Nanobody design against a DprA winged helix domain-containing protein

The target was a DprA winged helix domain-containing protein from Solirubrobacterales, possibly just one domain of it.

Target sequence: MSHSPSGRPAAALARPGVADLHVQRRRRVDTVVAALRGRDGRRMTGRELAACLQVPESEVRALLGLARAAGDVSVMGATPAGDLLYVATAVAPPLRTAS

Starting nanobody sequence: QVQLVESGGGSVQAGGSLRLSCAASGNIDDIYIMGWFRQGPGKEREGVASIILGFENTYYTDSVKGRFTISQDNAKNTIYLQMNSLKPEDTAMYFCAGQKNPAGRRLRPESYDYWGRGTQVTVSS

All structures and binding outcomes here are predictions from modeling, not measurements.

Trial 1 changed the nanobody's Ile52 to Trp (numbering is sequential along each chain). This CDR2 isoleucine grazed the target's Thr31 and Leu53. The variant was predicted to fall far below its parent, the best design so far. It had no reliable pose, probably because the indole was too bulky for the space.

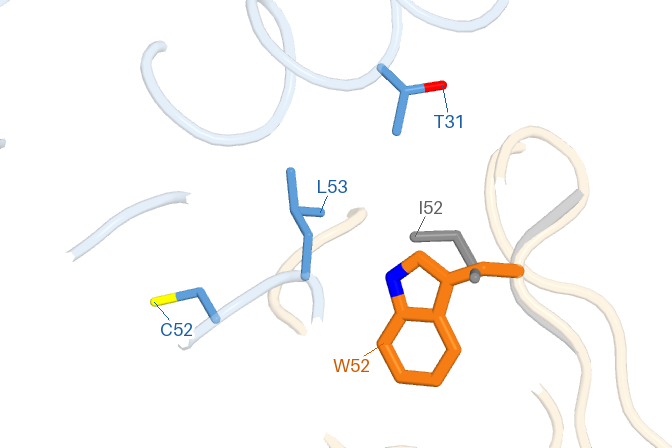
Ile52 to Trp, overlaid on the parent's pose near target Thr31, Cys52 and Leu53, with the old side chain gray, the new one orange and target residues blue. Only one of the repeated predictions is pictured each time, with dashes for its possible hydrogen bonds; the text counts only contacts that most of the models share.

Trial 2 changed binder Leu53 to Phe in CDR2, where the leucine brushed the target's Arg27. I called this neutral for predicted binding and kept the parent. The ring packed against Arg27, and binder Asn77 gained a hydrogen bond to the same arginine, but neither brought a net benefit.

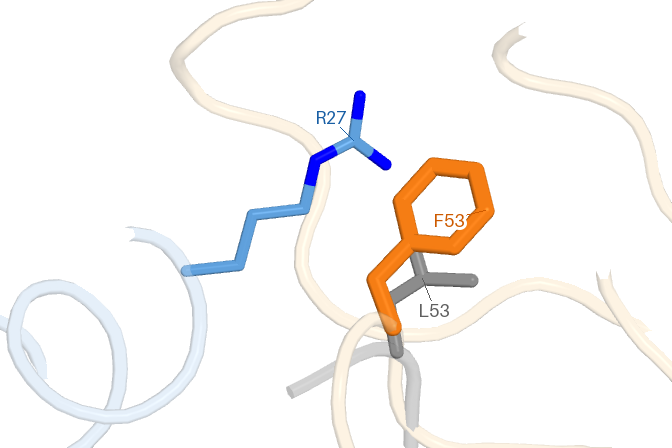
Leu53 to Phe beside target Arg27, with the parent overlaid on the new pose.

Trial 3 evaluated Phe55 to Asp. This CDR2 ring lay against the target's Arg28, Thr31, Val32, Val55, Glu59 and Leu63. The result was a far looser predicted binder, with no dependable pose. Aspartate likely could not fill this largely nonpolar site, and would have put a negative charge near Glu59.

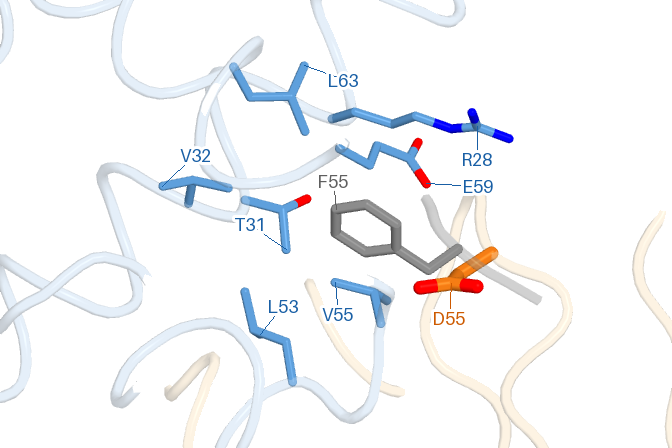
Phe55 to Asp on the parent's pose, among target Arg28, Thr31, Val32, Leu53, Val55, Glu59 and Leu63.

Trial 4 changed Ile28 to Val, at a CDR1 position with no lasting target contact. The modeled complex was essentially unaffected, and the parent stayed. Valine made no steady contact either, so the missing methyl group probably mattered little.

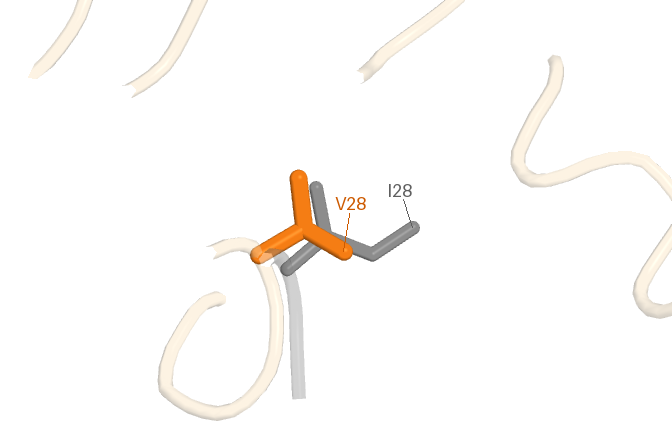
Ile28 to Val, with no target residue close enough to draw.

Trial 5 combined Ile28 to Asn with Ala103 to Gly. Ile28 lay off the interface, while Ala103 in CDR3 rested on the target's Cys52. Predicted binding was left about the same, and the pair was set aside. Asn28 found no steady partner, and Gly103 only skimmed target Cys52 and Leu53. Binder Leu53 now packed against target Arg27, and binder Asn77 hydrogen-bonded to it, perhaps offsetting the lost methyl group.

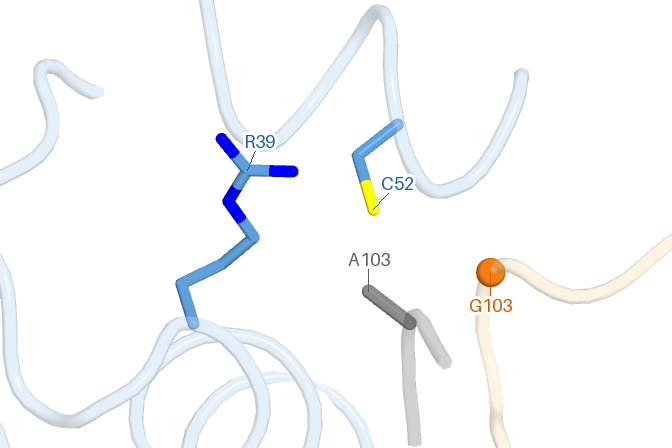
Ala103 to Gly near target Arg39 and Cys52.

Trial 6 changed Tyr32 to Asp in CDR1, where the ring leaned on Thr31 and Ala34 of a target helix. Predicted recognition was far poorer in this variant, and no trustworthy pose emerged. A short, charged side chain presumably could not cover that surface, and the target's nearby Asp30 may have repelled it.

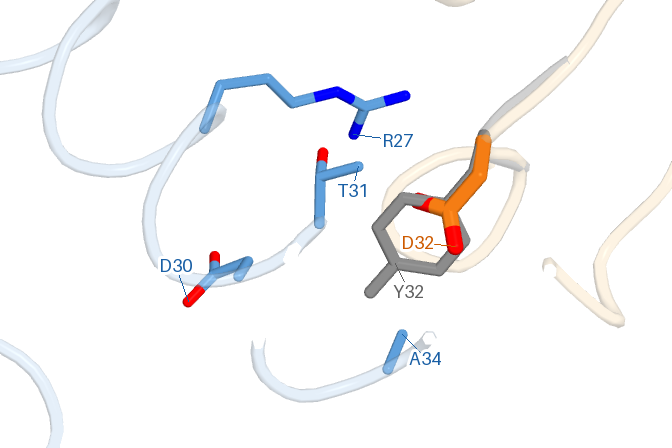
Tyr32 to Asp on the parent's pose, near target Arg27, Asp30, Thr31 and Ala34.

Trial 7 changed Asn101 to Asp, at a CDR3 position that had no steady contact. The variant outperformed the parent in the prediction and became the new parent. The pose shifted, and Asp101 formed a salt bridge with Arg39 in a target loop. The replacement likely helped by adding a complementary charge with almost no change in size.

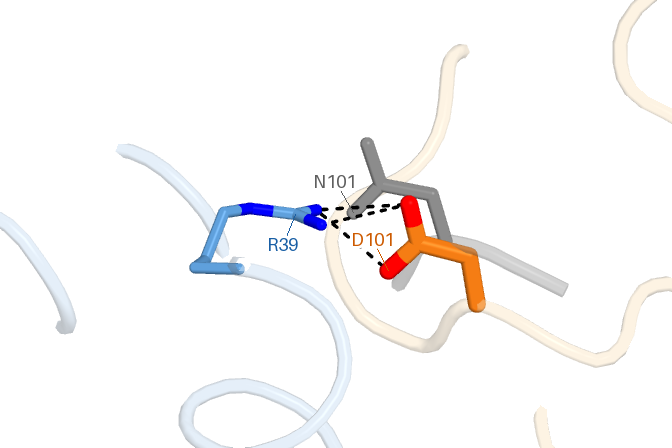
Asn101 to Asp beside target Arg39.

Trial 8 returned to binder Leu53 to Phe, now in a parent whose leucine had no steady target contact. I counted it a heavy loss for predicted binding and dropped it. The pose moved, and Phe53 only grazed target Arg27 and Thr31. Binder Asn57 gained packing on target Val55, but Phe55 lost target Val32, and binder Arg106 lost a hydrogen bond to the backbone of target Cys52. A ring tolerated in trial 2 apparently did not suit the arrangement that came with Asp101.

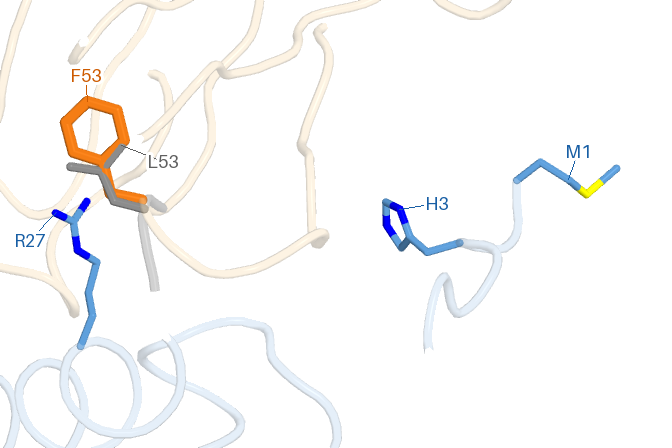
Leu53 to Phe near target Met1, His3 and Arg27.

Trial 9 evaluated Asn57 to Asp. This CDR2 asparagine hydrogen-bonded to the backbone of the target's Gln54. The variant was expected to bind far more loosely and gave no credible pose. Aspartate lacks the amide's hydrogen-bond donor, and its charge may have been unwelcome against the backbone and neighboring Val55. The replacement that helped at position 101 thus did not transfer here.

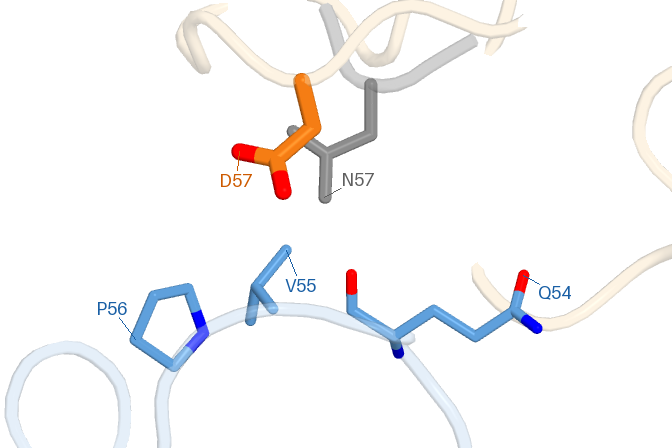
Asn57 to Asp near target Gln54, Val55 and Pro56.

Trial 10 paired Phe55 to Asp with Pro102 to Phe. Phe55 filled its site from trial 3, now also touching target Leu53, while Pro102 in CDR3 sat against target Thr31, Ala34 and Ala35. The modeled complex was greatly destabilized and had no reliable pose. Asp55 alone had been enough for such a loss earlier, so the effect of Phe102 could not be judged.

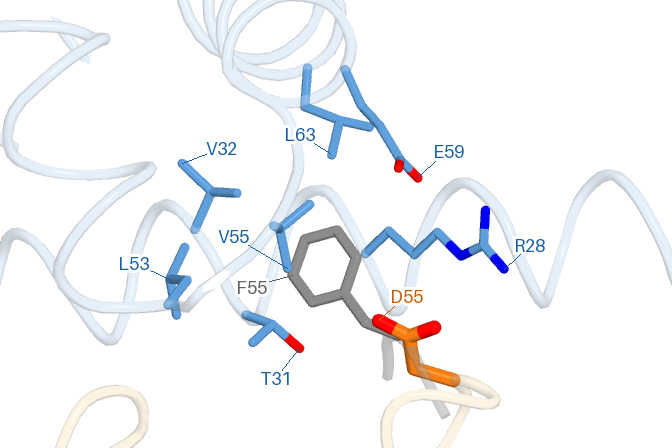
Phe55 to Asp on the parent's pose, surrounded by target Arg28, Thr31, Val32, Leu53, Val55, Glu59 and Leu63.

Trial 11 introduced Asn57 to Tyr and Ala103 to Tyr. Asn57 bonded to the backbone of target Gln54, and Ala103 lightly touched target Ala35, Arg39, Cys52 and Leu53. Predicted binding was severely weakened, and the nanobody could not be placed with confidence. Crowding by either large ring was plausible, but the pair did not show which was responsible.

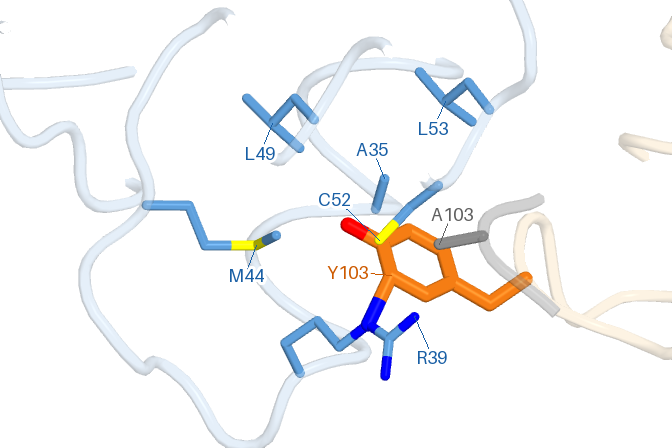
Ala103 to Tyr near target Ala35, Arg39, Met44, Leu49, Cys52 and Leu53.

Trial 12 combined Tyr32 to Phe with Asn57 to Ile. The tyrosine packed against target Thr31 and Ala34, and the asparagine held its bond to the Gln54 backbone. Predicted recognition was intact but no better, so the parent stayed. In a shifted pose, Phe32 covered target Asp30, Thr31 and Ala34, while Ile57 packed against target Val55. This suggested that the ring at 32 mattered more than its hydroxyl, and that nonpolar contact could substitute for the hydrogen bond at 57, though the two effects were not separated.

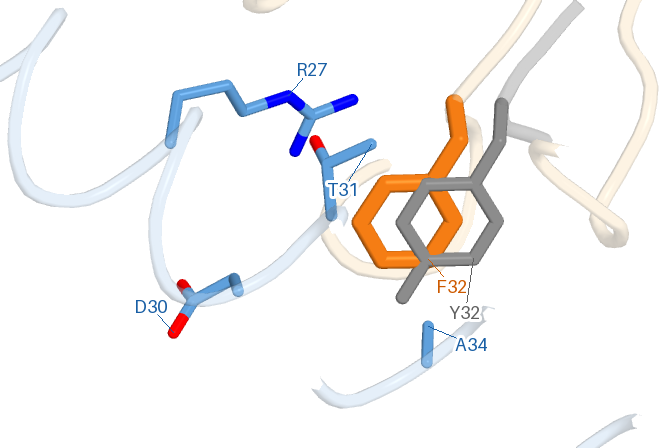
Tyr32 to Phe near target Arg27, Asp30, Thr31 and Ala34.

Trial 13 changed binder Asp30 to Asn, at a CDR1 position without a stable contact. Its predicted standing matched that of the parent, which was retained. Asn30 also stayed unengaged, so the charge there seemed to contribute little.

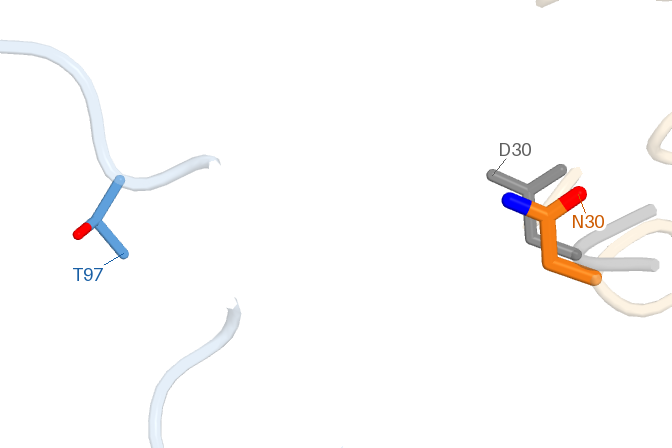
Binder Asp30 to Asn, with target Thr97 drawn.

Trial 14 changed Ile52 to Leu, where the isoleucine still brushed target Thr31 and Leu53. I called this a winner for predicted binding, and it became the parent. Leucine kept both light contacts and also reached target Val55. Moving the branch point may have improved the fit without tryptophan's bulk, although such faint contacts only partly explained the gain.

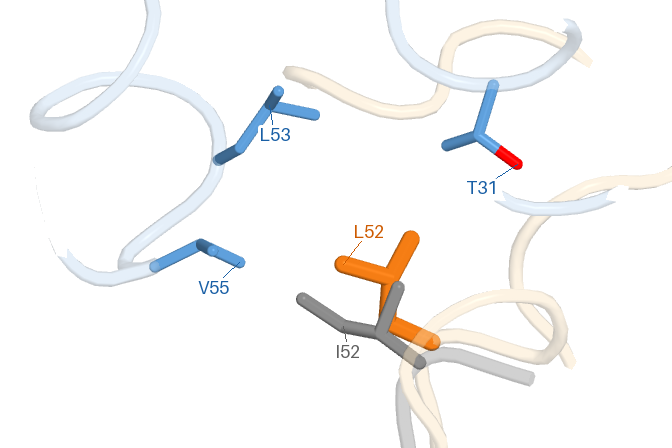
Ile52 to Leu near target Thr31, Leu53 and Val55.

Trial 15 evaluated binder Leu53 to Tyr, with the leucine lightly touching target Arg27. The result was a looser predicted binder and was not kept. Tyr53 packed against Arg27, hydrogen-bonded to it, and bonded through its backbone to target Thr31. Binder Leu52 gained packing on Thr31 and binder Asn74 on Arg27, while Phe55 lost target Val32. These mostly added contacts did not explain the decline, but neither aromatic tried here had helped.

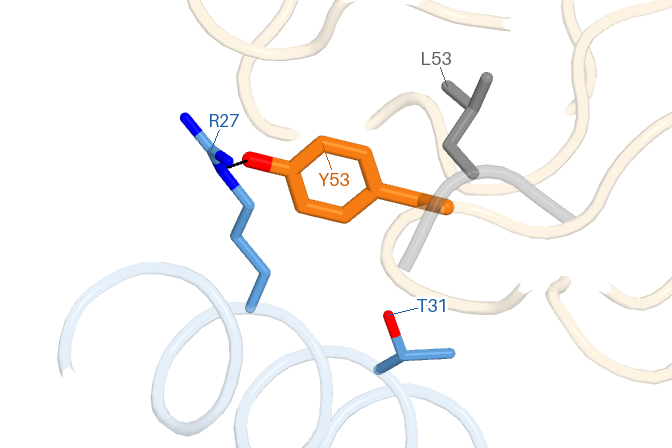
Leu53 to Tyr beside target Arg27 and Thr31.

Trial 16 combined Ile28 to Thr with Gly54 to Ala. Ile28 had no steady contact, and the backbone of Gly54 in CDR2 hydrogen-bonded to the target's Arg28. The modeled complex was stabilized, and both replacements were carried forward. Thr28 stayed off the interface, while Ala54 kept the bond and packed against target Arg27 and Arg28. Binder Leu52 settled against target Leu53, whose backbone gained a hydrogen bond from Asn57, and Asp101 switched its salt bridge from Arg39 to Arg42. Phe55 lost target Val32, and binder Tyr59 lost packing on Gln54. The added methyl group was a plausible cause of the gain, but Ala54 was never tested alone.

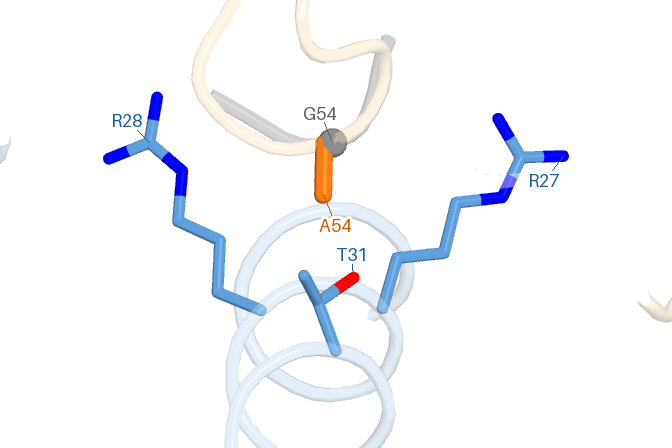
Gly54 to Ala near target Arg27, Arg28 and Thr31.

The best design overall carried Ile28 to Thr, Ile52 to Leu, Gly54 to Ala and Asn101 to Asp. It was predicted to bind far better than the starting nanobody, with a confidently modeled interface.

Final nanobody sequence: QVQLVESGGGSVQAGGSLRLSCAASGNTDDIYIMGWFRQGPGKEREGVASILLAFENTYYTDSVKGRFTISQDNAKNTIYLQMNSLKPEDTAMYFCAGQKDPAGRRLRPESYDYWGRGTQVTVSS

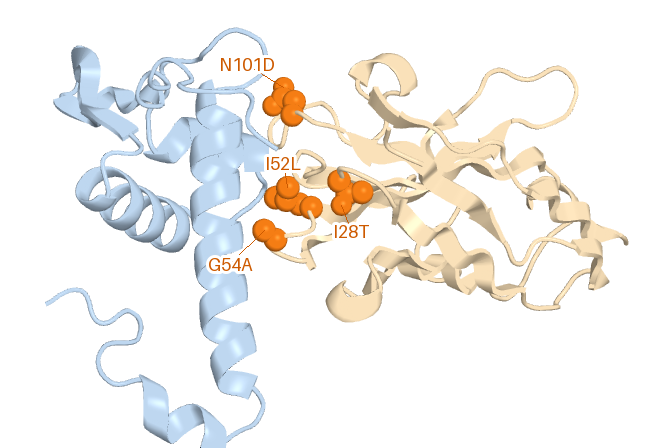
The whole final complex, with the target pale blue, the binder pale orange and side chains that differ from the start as orange spheres.

For this target, the predictions favor nonpolar contact along the helix bearing Thr31, with acidic partners for the arginines in the following loop. Binder Phe55 packed against target Arg28, Thr31, Val55, Glu59 and Leu63, while an aromatic ring at binder position 32 and Pro102 covered Thr31 and Ala34. In the final model, binder Asp101 paired with target Arg42, and binder Asp113 and the backbone of Ser111 engaged Arg39.

Around these anchors, the predictions favor modest side chains on the binder: leucine at 52 and 53, alanine at 54 (supported only alongside Thr28), and probably a small residue at 103. Asparagine suited position 57, bonding to the backbone of target Leu53 and Gln54, and isoleucine was tolerated there alongside Phe32. Binder positions 28 and 30 seemed permissive. The replacements to avoid are aspartate at 32, 55 or 57, tryptophan at 52, aromatic rings at 53 once Asp101 is present, and the pair of tyrosines at 57 and 103.